Client: The site on this HD domain-containing protein from Mesorhizobium is largely helical, with acidic and basic side chains mixed around a tryptophan and a few small nonpolar residues. How does a nanobody cover the oily parts while satisfying the charges beside them?

Target: MSIFYRAAKIAEQAHASQHDKTGGPYIDHCRRVVDAVETIDQKVVAYLHDVLEKSEGWSRAKLEEAGFGPTIAAAVDAMTRREGEDYFAFVRRAASNPLALPVKRADLADNIWQSKQIGASTAKYEEALRILDDEFTK

Starting nanobody: QVQLVEYGGGSVQAGGYLRLSCVASGSISSFHAMGWYRQAPGKERELVASIYRSGYTGYADSVKGRFTISRDNAKNTVYLQMNSLKPEDTAVYYCAALSVPVRVREYWGQGTQVTVSS

Modelled complex:
């Protein structure tokens, strides 16, 4: 079983009862982020990007044990906000990981579109995207 | 560069219907999402309908059950079927498309006026 298929199954189970801000299935948000990135490793990280935050029983160590390896596990960890971490400090930390950077960009874009759909503020996400574009995009 | 052009705007009575089209100068199948915004005088633009590359759709609460977004990839066209129109639907309607890879960019049409009279 490929690591891509394994990532999809883990994300489907982890998010089975969760919803995005528009009320749709959270797994569909993950699939949209997957569709917006290019490489297989990026798509794996995109599937898993909220698993550590939103699911019990998963950790960076368990992702490595599941066969994703240290590079993918580190990128998923970089996408996971730490308790008490300033949001923009988190954004910069995620963007500093080369595998996570394109995934974070896609995640922000999807969140902006979702926020527009429900008439919510996009200001936080747009500033985060500006940080990525100005400080980390070559 | 992709150009988007809206068609189908006009004046109708309350309770009526209109169908808007958005024709792209290039392939629409690679966009992350396409959608319809509207802007009434003195108000901010709002995203009222979305269609994602996967085919999933989303709607603002104010139009749910009345508006339907669809697309035809072969014609590079996105549609907005607007039924049971109300005077508060009066606005300029804009087609928009979202590209994500490398750098997030949103493409916009020039807009088409929809006027719904009581």

Consultant: Bear in mind that every structure and outcome here is computed, not measured. Numbering runs sequentially along each chain, without an antibody scheme. Each step alters the current lead, the best design so far, which at first is the starting nanobody.

Client: The binder's Y52, in CDR2, lies against the target's R32 and W113. Might a Y52D variant be expected to bind more poorly?

Consultant: Yes, far more poorly, and no reliable binding pose emerges. Aspartate could in principle pair with R32, but it probably cannot replace a ring beside W113, and the target's acidic D110 is nearby.

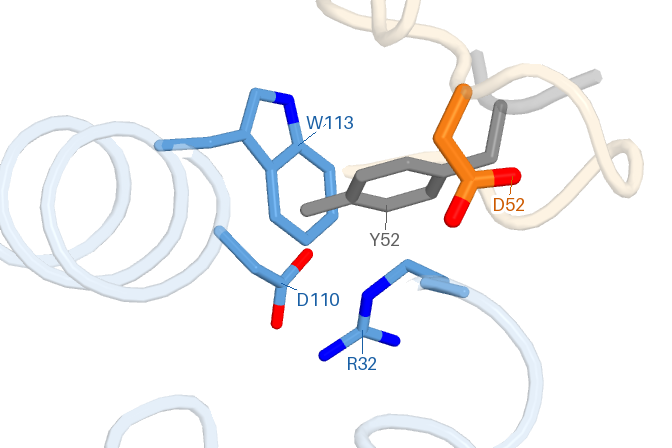
Y52D near the target's R32, D110 and W113, with the old side chain gray, the new one orange and target residues blue. Each close-up shows one of several predicted models, with close polar atoms joined by dashes; the description keeps to bonds found in a majority of the models.

Client: Y59, in CDR2, only grazes the target's Q117. Does Y59G leave predicted affinity intact?

Consultant: No, it drops. Glycine still grazes Q117, but the binder loses hydrogen bonds from Y37 to K116 and S50 to Q117, plus L47's packing on W113. The tyrosine may support the surrounding binder surface.

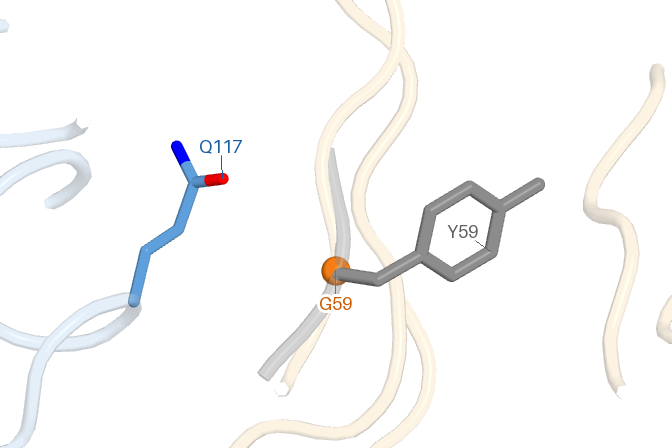
Y59G beside the target's Q117.

Client: G35, in CDR1, brushes the target's W113, and P101, in CDR3, brushes its A36 and E38. Tell me what G35R with P101Y does to predicted affinity.

Consultant: It lowers it sharply, leaving no credible pose. A long, charged arginine may not fit where glycine sat, though the tyrosine could share the blame.

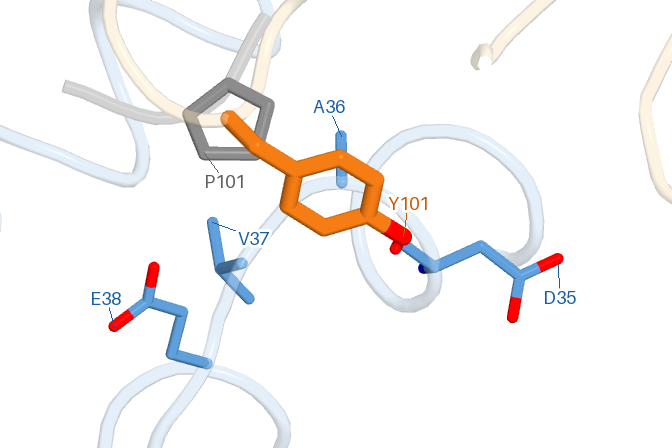
P101Y laid onto the earlier design's pose, near the target's D35, A36, V37 and E38.

Client: Y56, in CDR2, has slight contact with the target's D28. What would you expect from Y56Q?

Consultant: Stronger binding, probably. Glutamine hydrogen-bonds to the target's R32, which seems to outweigh losing binder Y37's bond to K116 and R53's packing on D35. A flexible amide plausibly suits this charged patch. The variant becomes the current lead.

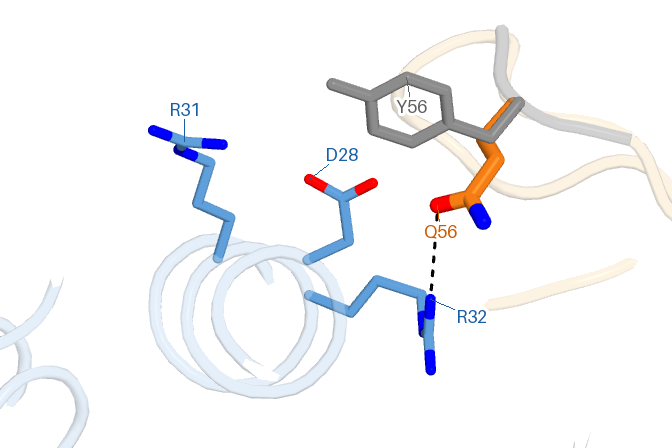
Y56Q among the target's D28, R31 and R32.

Client: Q56 now has that bond, and the backbone of V102, in CDR3, hydrogen-bonds to the target's R105. Indicate whether Q56Y with V102R should raise, lower or preserve binding.

Consultant: It should lower it. R102 keeps the backbone bond and forms a salt bridge with the target's E38, and binder Y37 regains K116. But position 56 loses its bond to R32, and binder L98 slips off A109. Undoing the glutamine probably explains at least part.

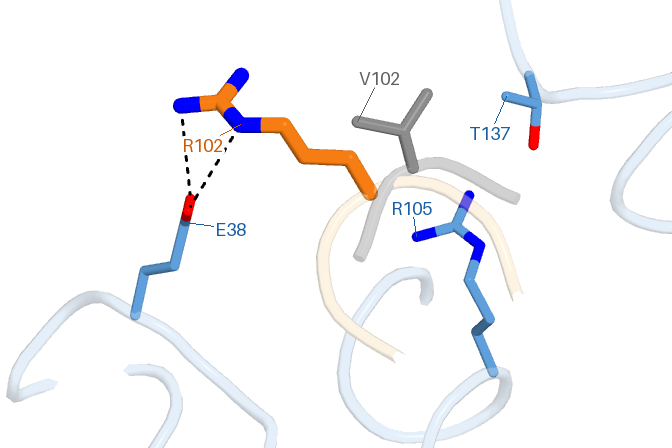
V102R near the target's E38, R105 and T137.

Client: R53, in CDR2, hydrogen-bonds to the backbone of the target's D35, while R103, in CDR3, rests on its D133. Might R53S with R103Y be expected to bind more poorly?

Consultant: Yes, poorer binding is expected. Both replacements hardly reach their aspartates, although binder Q56 gains packing on R32. Long, positive side chains likely suit these acidic spots, but the two losses cannot be separated.

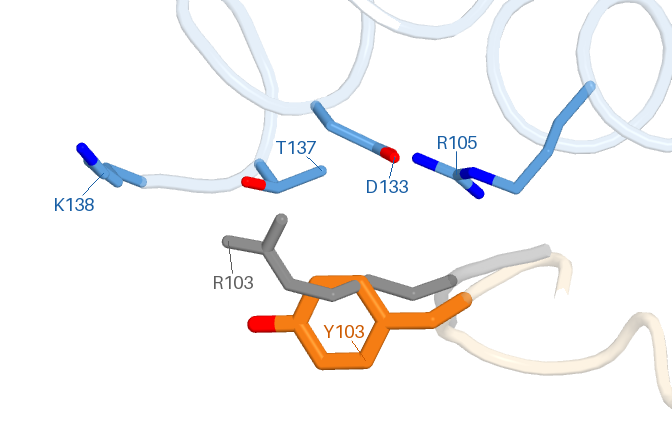
R103Y near the target's R105, D133, T137 and K138.

Client: Y52 lies on the target's R32 and W113, and V102 has its backbone bond to the target's R105. Does Y52R with V102I leave predicted affinity intact?

Consultant: No, it falls steeply, with no dependable pose. Isoleucine is a modest change, so I suspect the arginine, which removes the ring and brings positive charge toward R32.

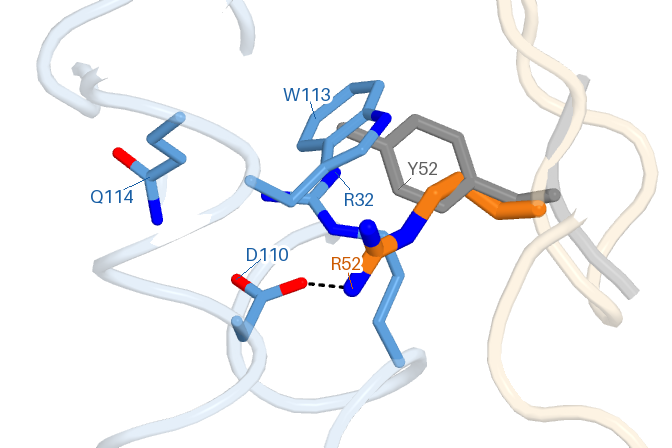
Y52R near the target's R32, D110, W113 and Q114.

Client: A96, in CDR3, skims the target's W113, and R103 rests on its D133. Tell me what A96P with R103F does to predicted affinity.

Consultant: It lowers it, even though proline packs on W113 and phenylalanine on D133 and T137. Proline may strain the loop's base, and phenylalanine offers an aspartate no countercharge.

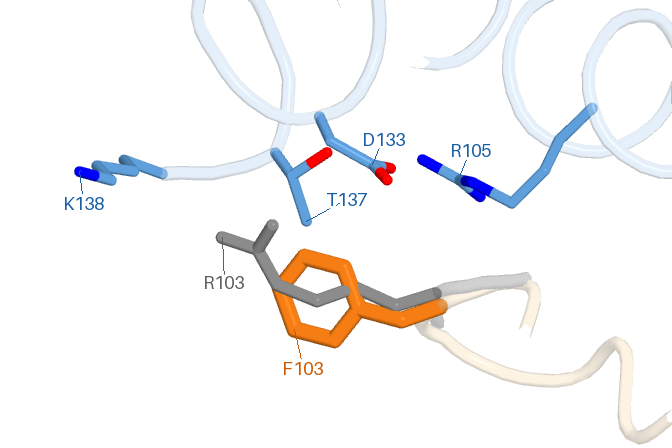
R103F near the target's R105, D133, T137 and K138.

Client: What would you expect from Y59N with R103D, given that Y59 grazes the target's Q117 and R103 leans on its D133?

Consultant: Weaker binding, likely. N59 still grazes Q117, D103 forms a salt bridge with the target's K138, and binder P101 settles on A36. However, V102 loses its backbone bond to the target's R105, so the new charge pairing may pull the loop out of place.

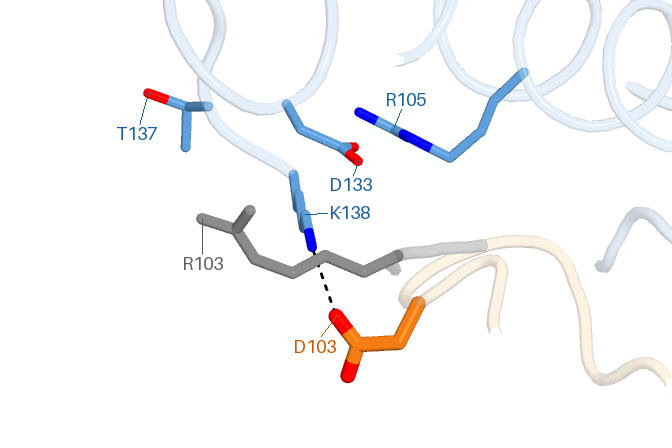
R103D near the target's R105, D133, T137 and K138.

Client: S50, in CDR2, hydrogen-bonds to the target's W113 and Q117 and packs on W113. Indicate whether S50Q should raise, lower or preserve binding.

Consultant: It should lower it. Glutamine keeps the packing and the Q117 bond but loses the W113 bond. The binder's L47 and Y52 come off W113, and its H32 loses a bond to D110. Gains elsewhere, including a salt bridge from binder R53 to D35, fall short. The longer side chain probably crowds the tryptophan's surroundings.

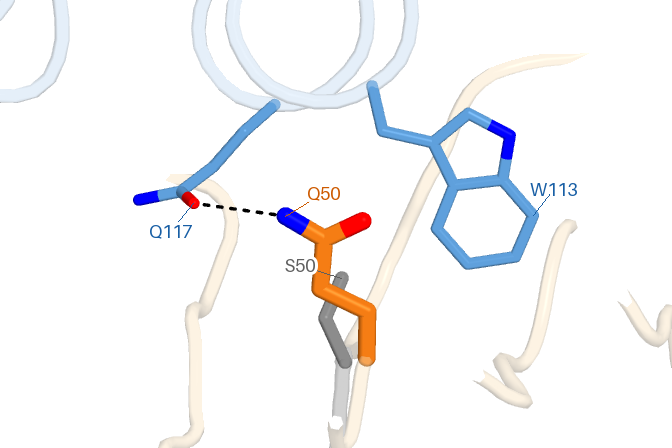
S50Q beside the target's W113 and Q117.

Client: A33, in CDR1, packs on the target's W113, and G58, in CDR2, scarcely meets its Q117. Might A33V with G58W be expected to bind more poorly?

Consultant: No, it should bind better. Valine stays on W113, and the new tryptophan lies against Q117. Binder Y52 gains a hydrogen bond to Q117, and Q56 packs on R32. The added bulk plausibly fills spare room, and both swaps join the current lead.

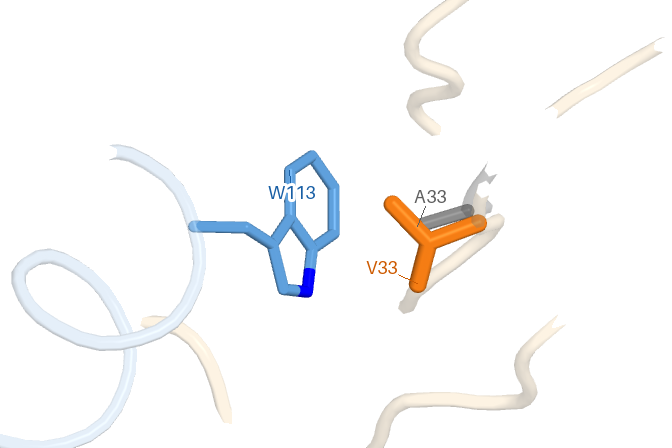
A33V beside the target's W113.

Client: Y52 now bonds to the target's Q117 as well as covering R32 and W113. Does Y52V leave predicted affinity intact?

Consultant: No, it drops heavily. Valine retains only R32. The binder's L47 and L98 also leave W113, and S50 loses its Q117 bond, while a new salt bridge from the binder's R105 to the target's D133 fails to compensate. Nonpolar character alone seems insufficient here.

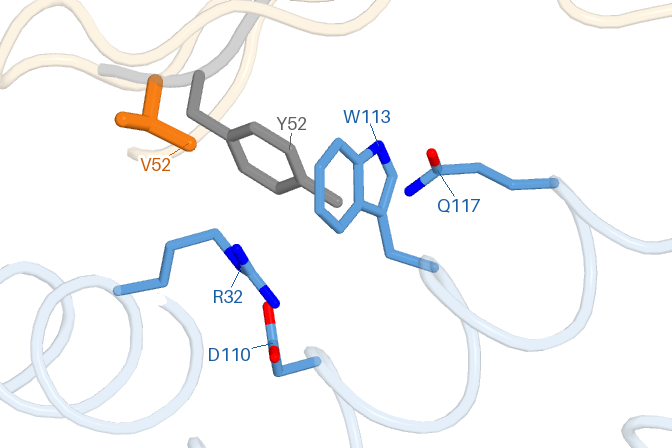
Y52V near the target's R32, D110, W113 and Q117.

Client: A96 skims the target's W113, and P101 its A36 and E38. Tell me what A96M with P101Y does to predicted affinity.

Consultant: It lowers it. Methionine packs on W113, while tyrosine merely brushes E38. The contacts don't explain the decline, but again extra packing from position 96 brings no net gain.

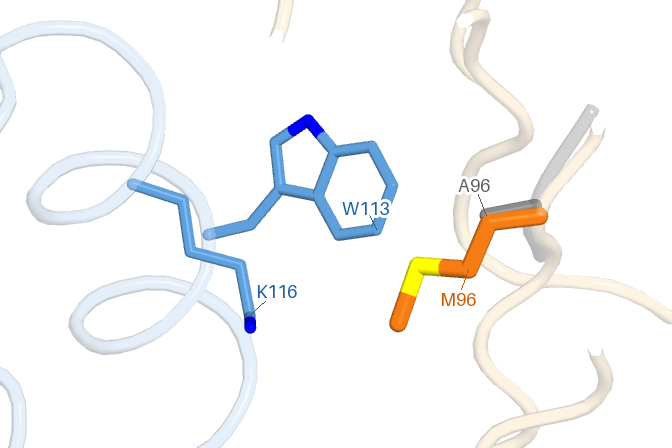
A96M near the target's W113 and K116.

Client: Y52 covers the target's R32 and W113 and bonds to Q117; Q56 packs on its D28 and R32 and bonds to R32. What would you expect from Y52W with Q56M?

Consultant: Much weaker binding, likely. Both keep the packing but lose their hydrogen bonds. The binder also loses H32's bond to D110, S50's to Q117 and L98's contact with A109. Covering the same surface apparently cannot replace well-placed polar groups.

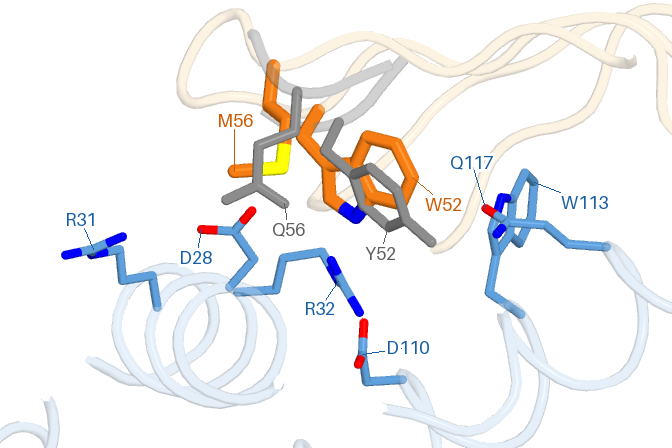
Y52W and Q56M among the target's D28, R31, R32, D110, W113 and Q117.

Client: Y52 has those same contacts, and W58 lies against the target's Q117. Indicate whether Y52V with W58S should raise, lower or preserve binding.

Consultant: It should lower it greatly. Valine touches R32 and W113 this time, and serine packs on and bonds to Q117. Yet binder L47 leaves W113 and K116, and S50 loses its Q117 bond. Y52V alone is already very costly in the predictions, so serine's effect is unclear.

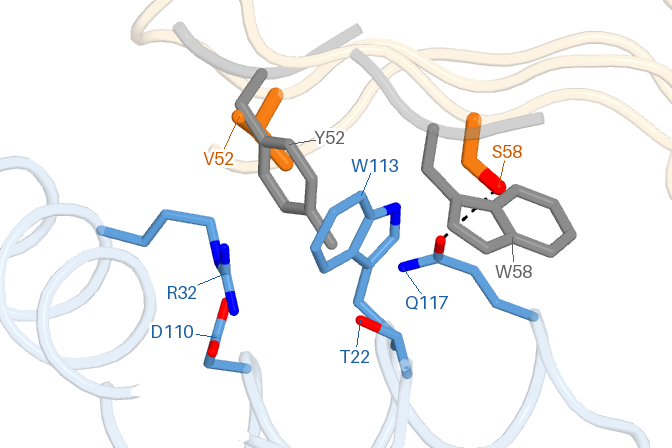
Y52V and W58S near the target's T22, R32, D110, W113 and Q117.

Client: V33 packs on the target's W113, and Q56 sits against its D28 and R32, bonding to R32. Might V33A with Q56E be expected to bind more poorly?

Consultant: No, binding should be similar, so the current lead stays. Alanine still packs on W113. Glutamate forms a salt bridge with R32 but approaches the negative D28, and those effects may cancel.

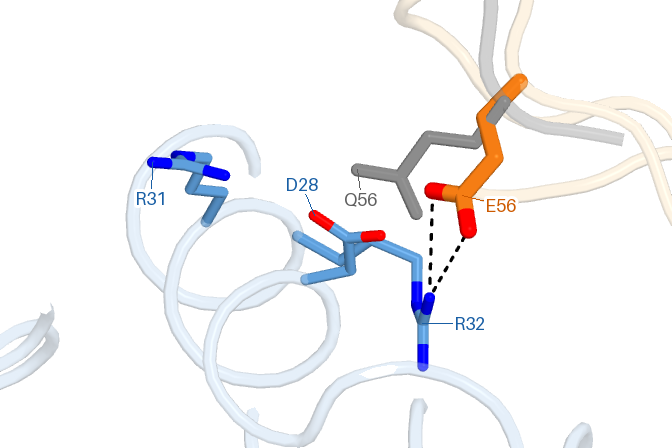
Q56E among the target's D28, R31 and R32.

Client: S50 bonds to the target's W113 and Q117, and R103 now packs on its D133 and T137, with a salt bridge to D133. Does S50Q with R103L leave predicted affinity intact?

Consultant: No, it drops severely, and no convincing pose remains. S50Q is unfavorable alone in an earlier lead, and leucine cannot keep the salt bridge, so the damage may compound.

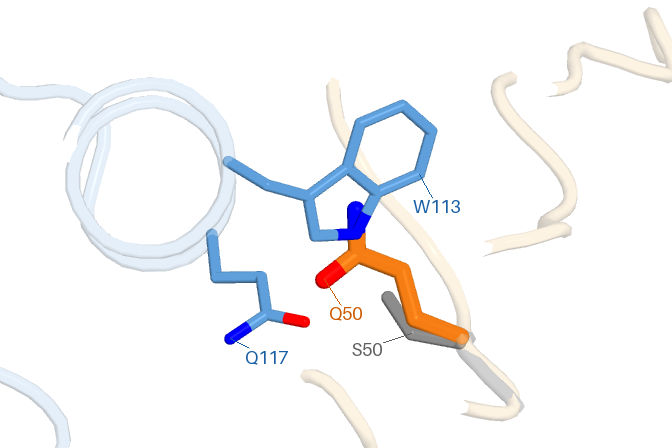
S50Q laid onto the earlier design's pose, beside the target's W113 and Q117.

Client: H32, in CDR1, packs on the target's R32 and hydrogen-bonds to its D110; P101 brushes its A36 and E38. Tell me what H32F with P101G does to predicted affinity.

Consultant: It raises it, making this the current lead. Phenylalanine gives up the hydrogen bond but packs on R32, A36 and D110, while glycine just grazes the target's R105. Broader ring contact may help, as may a more flexible CDR3; neither swap is isolated.

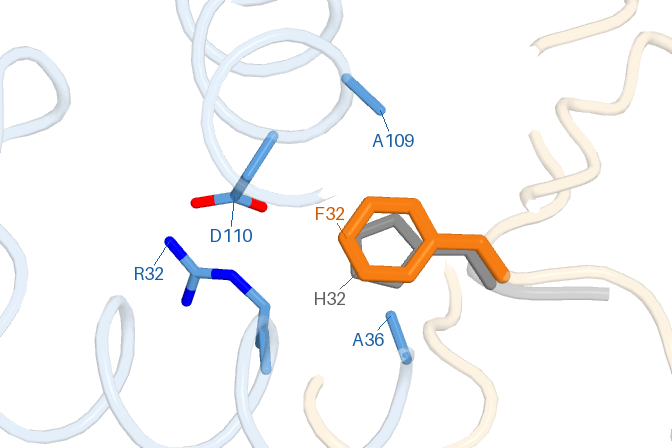
H32F among the target's R32, A36, A109 and D110.

Client: Which design comes out best overall?

Consultant: That one, carrying H32F, A33V, Y56Q, G58W and P101G. It is predicted to bind far better than the start, with a confidently modelled interface.

Final nanobody: QVQLVEYGGGSVQAGGYLRLSCVASGSISSFFVMGWYRQAPGKERELVASIYRSGQTWYADSVKGRFTISRDNAKNTVYLQMNSLKPEDTAVYYCAALSVGVRVREYWGQGTQVTVSS

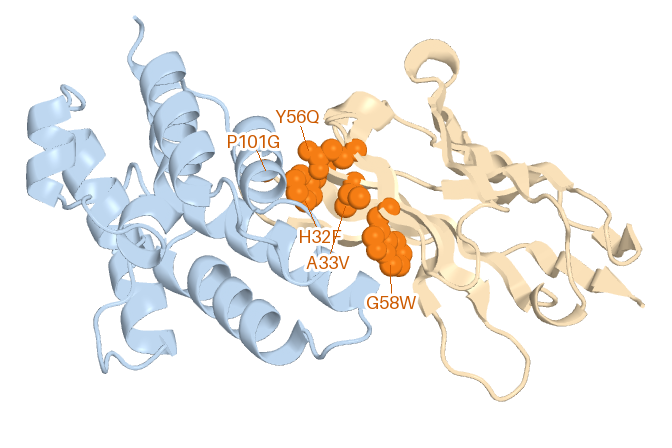
The whole final complex, with the target pale blue, the binder pale orange and side chains that differ from the start as orange spheres.

Client: So what does this target want from a binder?

Consultant: The predictions favor a close fit around the target's W113 and Q117. On the binder, that means tyrosine at 52, spanning R32, W113 and Q117, and a small, hydrogen-bonding serine at 50. Nonpolar V33, L47 and L98 surround W113, and W58 covers Q117. Near the target's R32, they favor glutamine at 56, with glutamate possibly tolerated, and phenylalanine at 32, at least alongside glycine at 101.

Farther out, the best model pairs binder R53 with D35, R103 with D133, and E106 and Y37 with K116. The binder's V100 and V104 cover the target's alanine-rich patch, and V102's backbone bonds to the target's R105.

The predictions argue against replacing Y52, lengthening S50 or stripping Y59 to glycine. Enlarging G35 or A96, putting tyrosine at 101 and removing R103 also look unfavorable, though those swaps always come with others. A new salt bridge or extra packing is not expected to help if it unsettles the contacts already there.